# A helical minibinder against a response regulator receiver domain

The surface covered by this binder had two neighboring parts: a helix near the target's N-terminus, bearing a mix of hydrophobic and charged side chains, and a loop running into its last helix. The target was a response regulator receiver domain from Alphaproteobacteria, and the 88-residue minibinder met it with helices 1 and 4.

Target sequence: MPKKVMIVEDNELNMKLFRDLVEVSGYETVLTRSGLNVLELAREHKPNLILMDIQLPEISGLDITKQLKADRSLCSIPVIAVTAFAMKGDEEQMRQGGCEDYMSKPISITHFTSIIKRFLE

Starting binder: DFFDKANEYIFKANENLSDEKKFEKVLKAFEKFLSKNSVKGKKLRKLIKKARKNVHNYEDLIEVLLEVLIGLLKKKKKKKKKKKKKKK

Computed backbone of the complex, before any changes:
């Protein structure tokens, strides 16, 4: 079965871009616009990678990531942060929260493709 | 490069969906960027002109523009495979 990437993103155009890039690369997607059901969906679909928008409307993607990493059944799933802020200190904060890497918005198509391949191949 | 810059223009236009003058200014800048670029730029410009005739709102136009860009990326990957096969 193809590997799965879960995409947590509330912005419709970003979601379309991420989904299209993941699918063009040959992977399946699990999509959610809400951070509130990420743990449930991860348990159900068992994705091989999670792309986590840090700036979600109701809950921080970092807090969701901490929840994922505290769960024995989910903690092995790599989480890549996607953020509008790429300032000094942001990288360390994301790493301390459990993110394996990060991407700043607007994303680079070449960087996005490179990162997902690194974690799935 | 070309794909990264084109993507930036598409998302910048998307930021201005509610302001027709700013939206059209971004599209004009995008078309100018494309006219300076090689074969990929010319091809994308032609597809954009076609898309503008077939859609009636900016939101749908943005989605088509992104779809076209991804289609060109798919063709670039196909060309890279052929070039590797033919090397030496």
């Amino acid at each position: 079965m193809p590997k799965k990437v879960m995409i947590v993103e509330d912005n419709e155009l970003n979601m379309k871009l991420f989904r299209d890039l993941v699918e063009v690369s040959g992977y399946e997607t699990v999509l959610t616009r809400s951070g509130l059901n990420v743990l449930e969906l991860a348990r159900e679909h068992k994705p091989n990678l999670i792309l986590m928008d840090i700036q979600l409307p109701e809950i921080s993607g970092l807090d969701i990531t901490k929840q994922l990493k505290a769960d024995r059944s989910l903690c092995s799933i790599p989480v890549i942060a996607v953020t509008a802020f790429a300032m000094k200190g942001d990288e360390e904060q994301m790493r301390q929260g459990g993110c394996e890497d990060y991407m700043s918005k607007p994303i680079s198509i070449t960087h996005f493709t490179s990162i997902i391949k690194r974690f799935l191949e | 490069d070309f794909f990264d810059k084109a993507n930036e223009y598409i998302f910048k236009a998307n930021e201005n969906l509610s302001d027709e003058k700013k939206f059209e200014k971004v599209l004009k800048a995008f078309e100018k960027f494309l006219s300076k670029n090689s074969v990929k730029g010319k091809k994308l410009r032609k597809l954009i002109k076609k898309a503008r005739k077939n859609v009636h709102n900016y939101e749908d136009l943005i989605e088509v523009l992104l779809e076209v860009l991804i289609g060109l990326l798919k063709k670039k990957k196909k060309k890279k495979k052929k070039k590797k096969k033919k090397k030496k």

All structures and all shifts in binding described here came from computation, and none was measured. Each step was made on the baseline, meaning the best design up to that point, and compared with it.

## Step 1: L66I

L66I was predicted to diminish binding. L66, on binder helix 4, had rested against the target's L13, K16 and L17. Isoleucine is equally hydrophobic but branches closer to the backbone, and that shape may have fitted poorly in this setting. The variant could not be placed reliably, and the starting design remained the baseline.

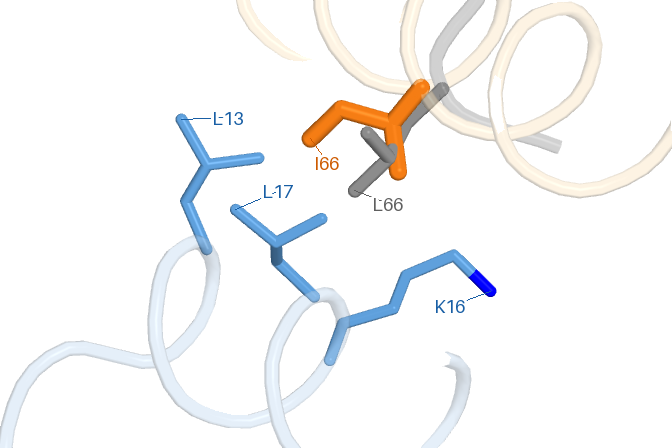
L66I beside target L13, K16 and L17, with the old side chain gray, the new one orange and target residues blue. These views use one predicted model apiece and draw its polar contacts as dashes; the text follows the consensus of the predictions, so the two can differ.

## Step 2: N7H/F11H/E63D

With N7H/F11H/E63D, the modelled interface deteriorated. On binder helix 1, N7 had lain against target I109, and F11 against target L13, N14 and L17. On helix 4, E63 had touched target K16. No dependable pose emerged, and the loss could not be pinned on any one change. All were discarded.

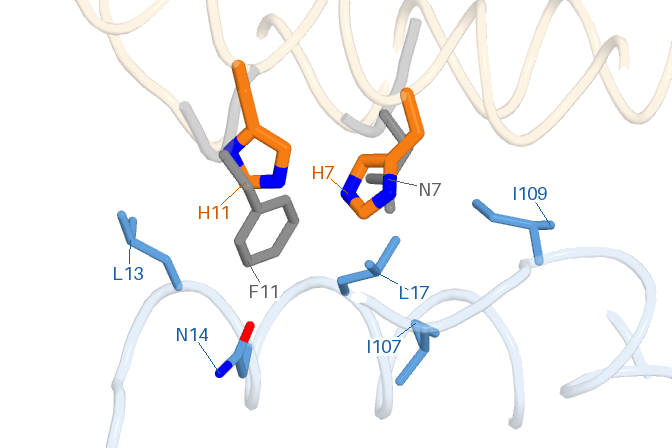
N7H and F11H with target L13, N14, L17, I107 and I109.

## Step 3: D4G

D4G was predicted to destabilize the complex severely. D4, near the start of binder helix 1, had hydrogen-bonded to target S108 and T110 and to the backbone of I109. Glycine has no side chain to make such bonds, so it probably removed an anchor. The variant's position was uncertain, and D4 stayed.

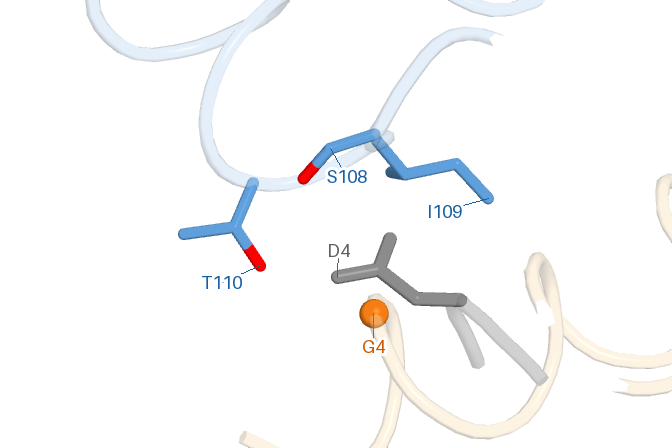
D4G with target S108, I109 and T110.

## Step 4: D4Q

Predicted binding was also greatly reduced by D4Q, which gave no trustworthy pose and was dropped. Glutamine can form hydrogen bonds, but it is neutral and longer than aspartate. Polarity alone was evidently not enough where target S108, I109 and T110 lead from loop into helix.

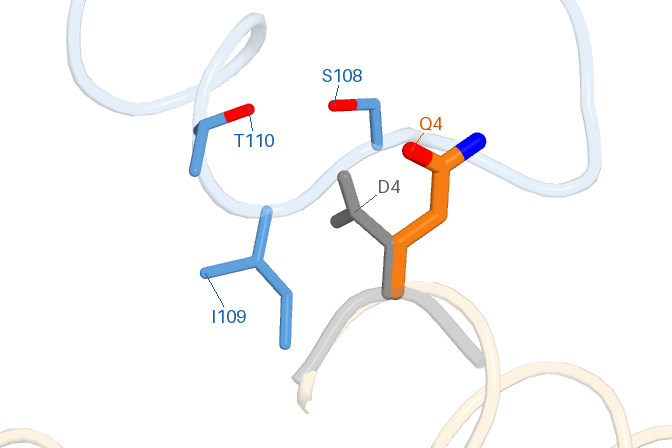
D4Q, laid onto the earlier design's pose, with target S108, I109 and T110.

## Step 5: N7G/K12E/L66I

N7G/K12E/L66I was predicted to boost binding and became the baseline. Binder G7 only grazed target I109, while I66 held target K16 and L17 but let go of L13. Binder position 12 had no lasting contact before or after.

Unchanged residues shifted too. Binder F11 left target L13 and L17 for K105 and P106, and binder N14 gained a hydrogen bond to target N11. Perhaps the smaller residue at position 7 let helix 1 settle differently. Since L66I alone had been unfavorable, the gain seemed to depend on its companions, though neither was tested separately.

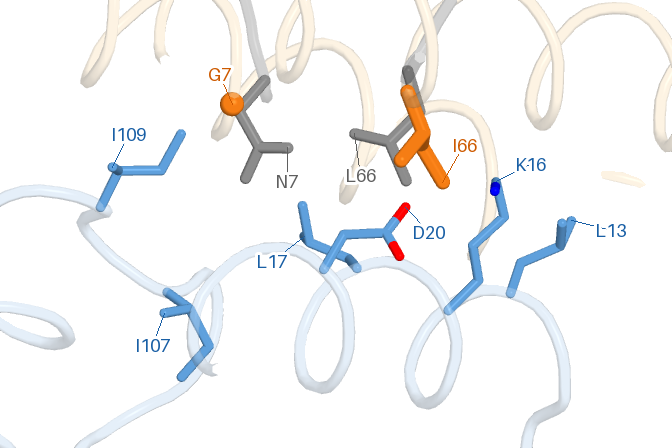
L66I and N7G with target L13, K16, L17, D20, I107 and I109.

## Step 6: E63K

E63K left predicted binding about the same. The binder's glutamate had leaned on target K16. Lysine kept that contact, reached target L13 and formed a salt bridge with target E12. However, binder E59 now lay near that same E12, and their like charges may have offset the gain. The baseline kept E63.

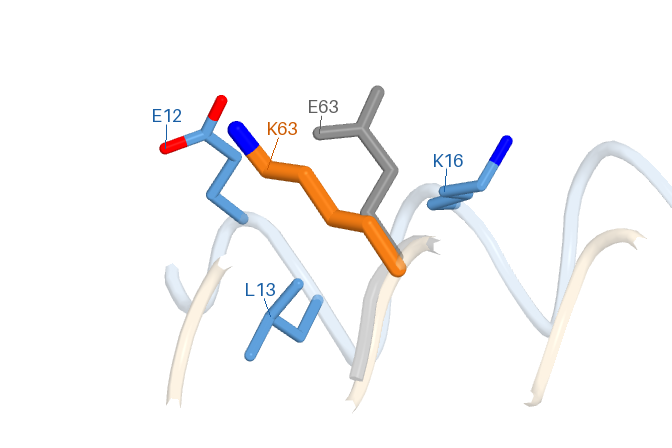
E63K with target E12, L13 and K16.

## Step 7: D4E

The modelled interface deteriorated sharply with D4E. In this baseline, binder D4 bonded to target S108 and T110 and to the backbone of I109 and T110. Glutamate preserved the charge and added just one methylene, yet the variant had no reliable placement and was rejected. Taken with glycine and glutamine, this suggested that the site needed a carboxylate at aspartate's short reach.

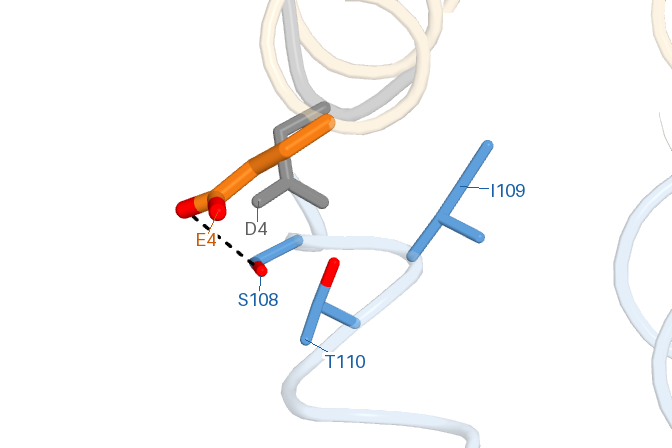
D4E with target S108, I109 and T110.

## Step 8: F11Q

F11Q was predicted to diminish binding greatly. The binder's phenyl ring had been lying against target N14, K105, P106 and I107. In this background, glutamine apparently could not make up for the lost ring, although the pose was too uncertain to show why. F11 was retained.

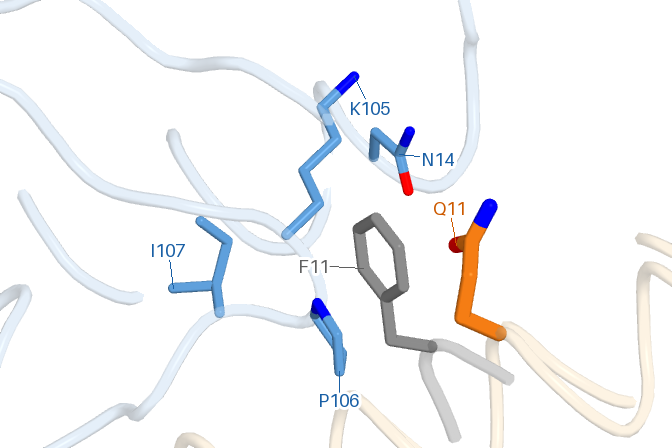
F11Q, laid onto the earlier design's pose, with target N14, K105, P106 and I107.

## Step 9: I66L

Restoring leucine with I66L was predicted to destabilize the complex strongly. Binder I66 had sat against target K16 and L17, and the revertant could not be positioned with confidence, so isoleucine stayed. This reversed the preference seen in step 1. The side chain that suited position 66 therefore appeared to depend on N7G, K12E or both.

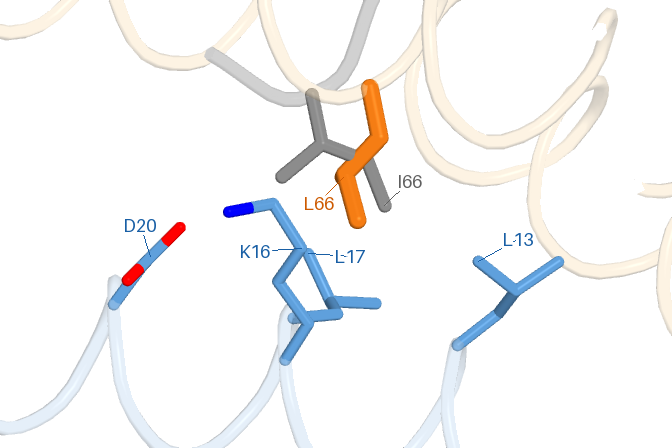
I66L with target L13, K16, L17 and D20.

## Step 10: F3N/E8D/F11L

Predicted binding was reduced by F3N/E8D/F11L, and the set was not kept. Binder N3 lost the faint touch that F3 had made on target I109. Binder E8 had only brushed target I107, whereas D8 met S108 and bonded to the backbone of I109. Binder L11 gave up target N14, K105 and P106, kept I107, and added L17 and I109.

Meanwhile, binder D4 lost its bonds to target S108 and to the backbone of I109 and T110. Helix 1 seemed to have slid, with D8 partly taking over from D4. New contacts from binder E12 and E15 to the target loop apparently did not compensate.

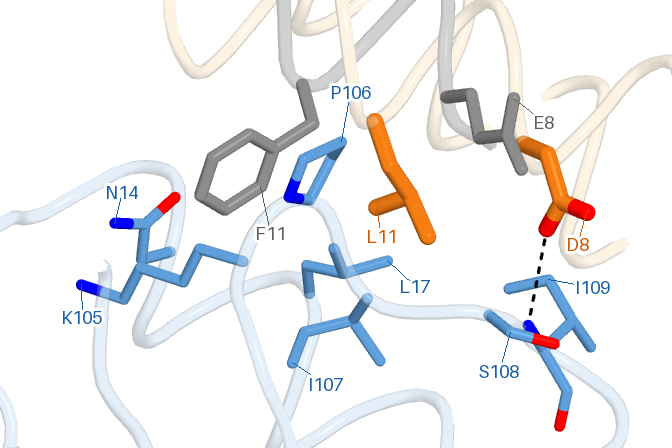
F11L and E8D with target N14, L17, K105, P106, I107, S108 and I109.

## Step 11: V55K

V55K was predicted to stabilize the complex, and it was carried forward. Position 55 lay in a binder loop, where neither valine nor lysine made sustained contact with the target. Elsewhere, binder E59 stopped touching target L13. The contacts did not explain the gain, which may have been an indirect effect on the binder's own structure.

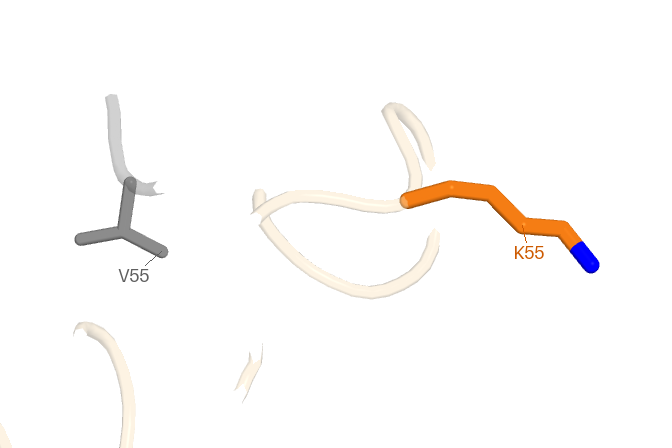
V55K, with the old binder laid onto the new pose and no target residue near enough to draw.

## Step 12: E8A/E67V/K74E

E8A/E67V/K74E greatly reduced predicted binding and was set aside. Binder E8 had rested on target P106, E67 had formed a salt bridge with target K16, and K74 had lain against target V24. Valine cannot make that salt bridge, which was one plausible cost. With three changes together and no credible pose, the cause remained open.

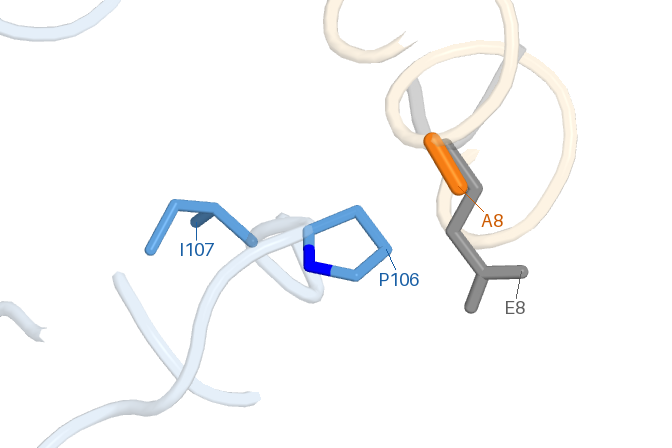
E8A with target P106 and I107.

## Step 13: F11Q

On the baseline carrying K55, F11Q was predicted to boost binding greatly, and it was adopted. Binder F11 had contacted target N14, F18, K105, P106 and I107. Glutamine kept P106 and I107, picked up L17 and hydrogen-bonded to the backbone of I107. A loop's exposed backbone offers polar partners that an amide can satisfy and a phenyl ring cannot, which may account for the gain.

The same change had been strongly unfavorable in step 8, and only V55K separated the two backgrounds. The benefit was thus conditional, and the contacts did not reveal how that loop residue influenced it.

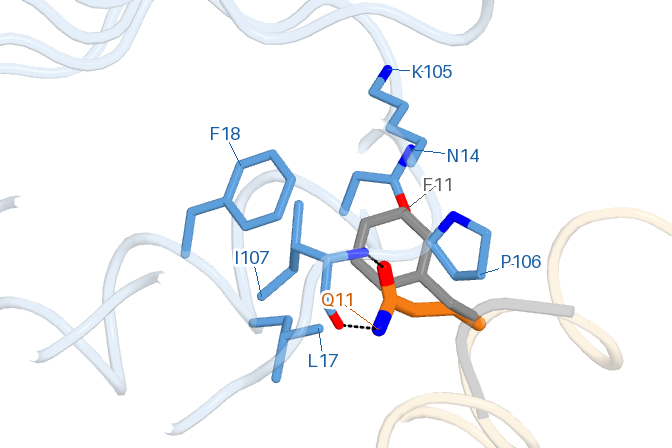
F11Q with target N14, L17, F18, K105, P106 and I107.

## Step 14: E63A

Predicted binding was essentially unchanged by E63A. Alanine still touched target K16, as the glutamate had, and binder I70 gained contact with target V24. The charge at binder position 63 seemed dispensable, perhaps because binder E67 already paired with K16. The baseline stood.

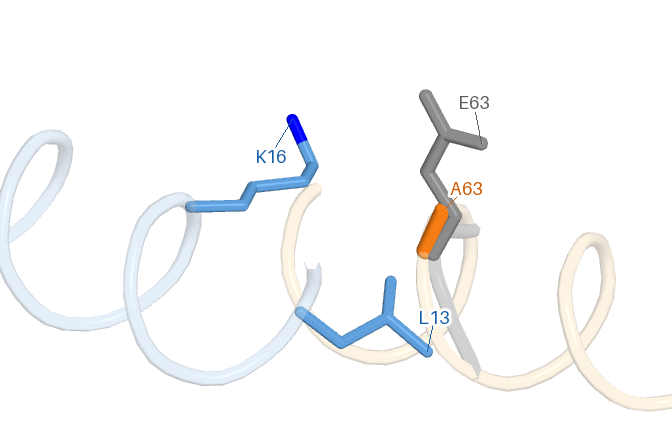
E63A with target L13 and K16.

## Step 15: K88Q

K88Q made no appreciable difference to the modelled interface and was not kept. This was the last residue of the binder's lysine-rich tail, and neither side chain engaged the target in any lasting way, consistent with the neutral result.

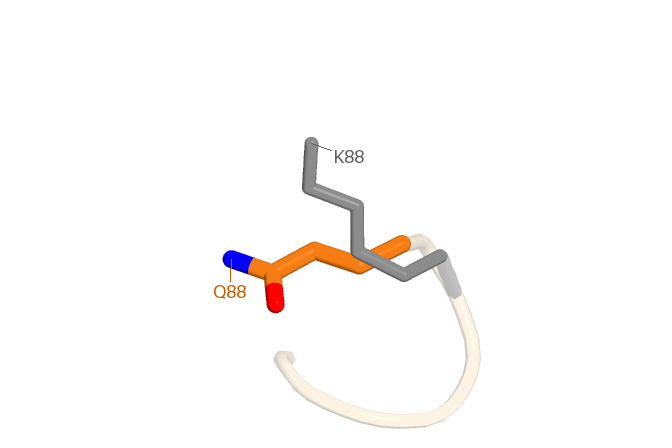
K88Q, with no target residue near enough to draw.

## Step 16: D19N/E63K/L73F

With D19N/E63K/L73F, predicted binding held roughly level, and the baseline was retained. Binder position 19, in a loop, had no persistent target contact either way. K63 again added a salt bridge to target E12 and contact with L13. On binder helix 4, L73 had scarcely reached target L21 and I109, whereas the larger F73 lay against both, as well as V24 and T113. Binder D4, L69 and I70 also gained contacts, but K77 lost its hydrogen bond to the backbone of target V24.

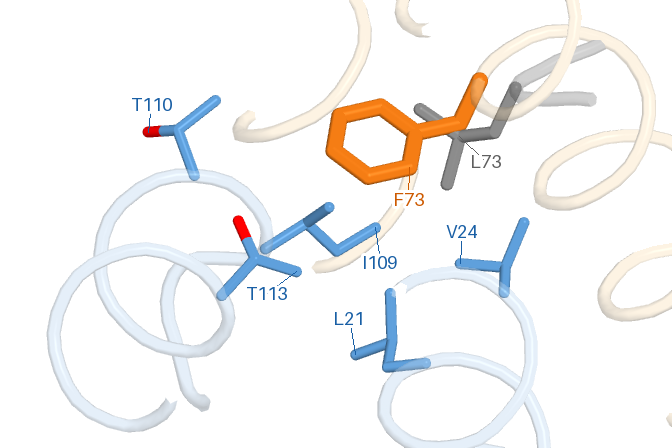
L73F with target L21, V24, I109, T110 and T113.

## Step 17: L73F

L73F alone was predicted neither to boost nor to diminish binding noticeably, and it was left out. The ring again covered target L21, V24, I109 and T113, while binder L69 gained contact with target I109 and D4 with S108. This largely hydrophobic patch had room for phenylalanine, but the contacts did not show why filling it brought no gain.

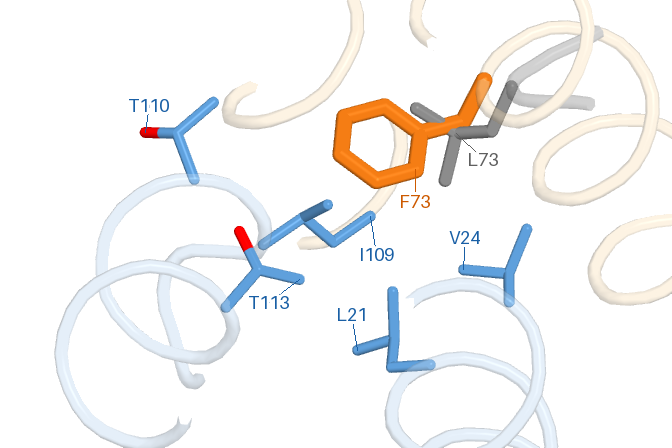
L73F on its own with target L21, V24, I109, T110 and T113.

## The final design and what the target wants

The best design came from step 13 and carried N7G/F11Q/K12E/V55K/L66I. Its predicted binding was greatly improved over the start, and its interface was modelled with confidence.

Final binder: DFFDKAGEYIQEANENLSDEKKFEKVLKAFEKFLSKNSVKGKKLRKLIKKARKNKHNYEDLIEVLIEVLIGLLKKKKKKKKKKKKKKK

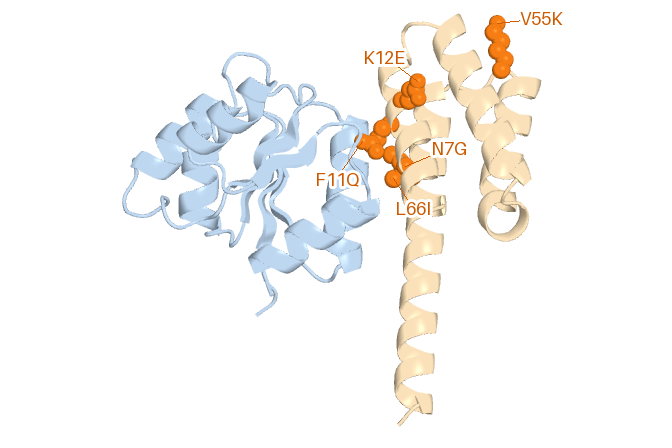
The final complex, with the target pale blue, the binder pale orange and side chains that differ from the start as orange spheres.

On binder helix 1, the predictions most clearly favored aspartate at position 4, bonded to the target's S108–T110 segment. They also favored glutamine at position 11, against target L17, P106 and I107, but only with K55 present. Binder E8 on target P106, and binder N14 bonded to target N11 and N14, completed this side.

On helix 4, the favored design laid aliphatic side chains along the target helix: I62 on L13, I66 on K16 and L17, and I70 on D20 and L21. Isoleucine was preferred at position 66 once G7 and E12 were in the binder. Binder E67 paired with target K16, while K74 and K77 met target V24. Of these positions, only 66 was tested alone.

Extra contacts from binder positions 63 and 73 brought no predicted advantage. The predictions argued against removing or lengthening the D4 side chain, against the combination E8A/E67V/K74E, and against carrying the preferred residues at positions 11 and 66 into another background without the changes that accompanied them.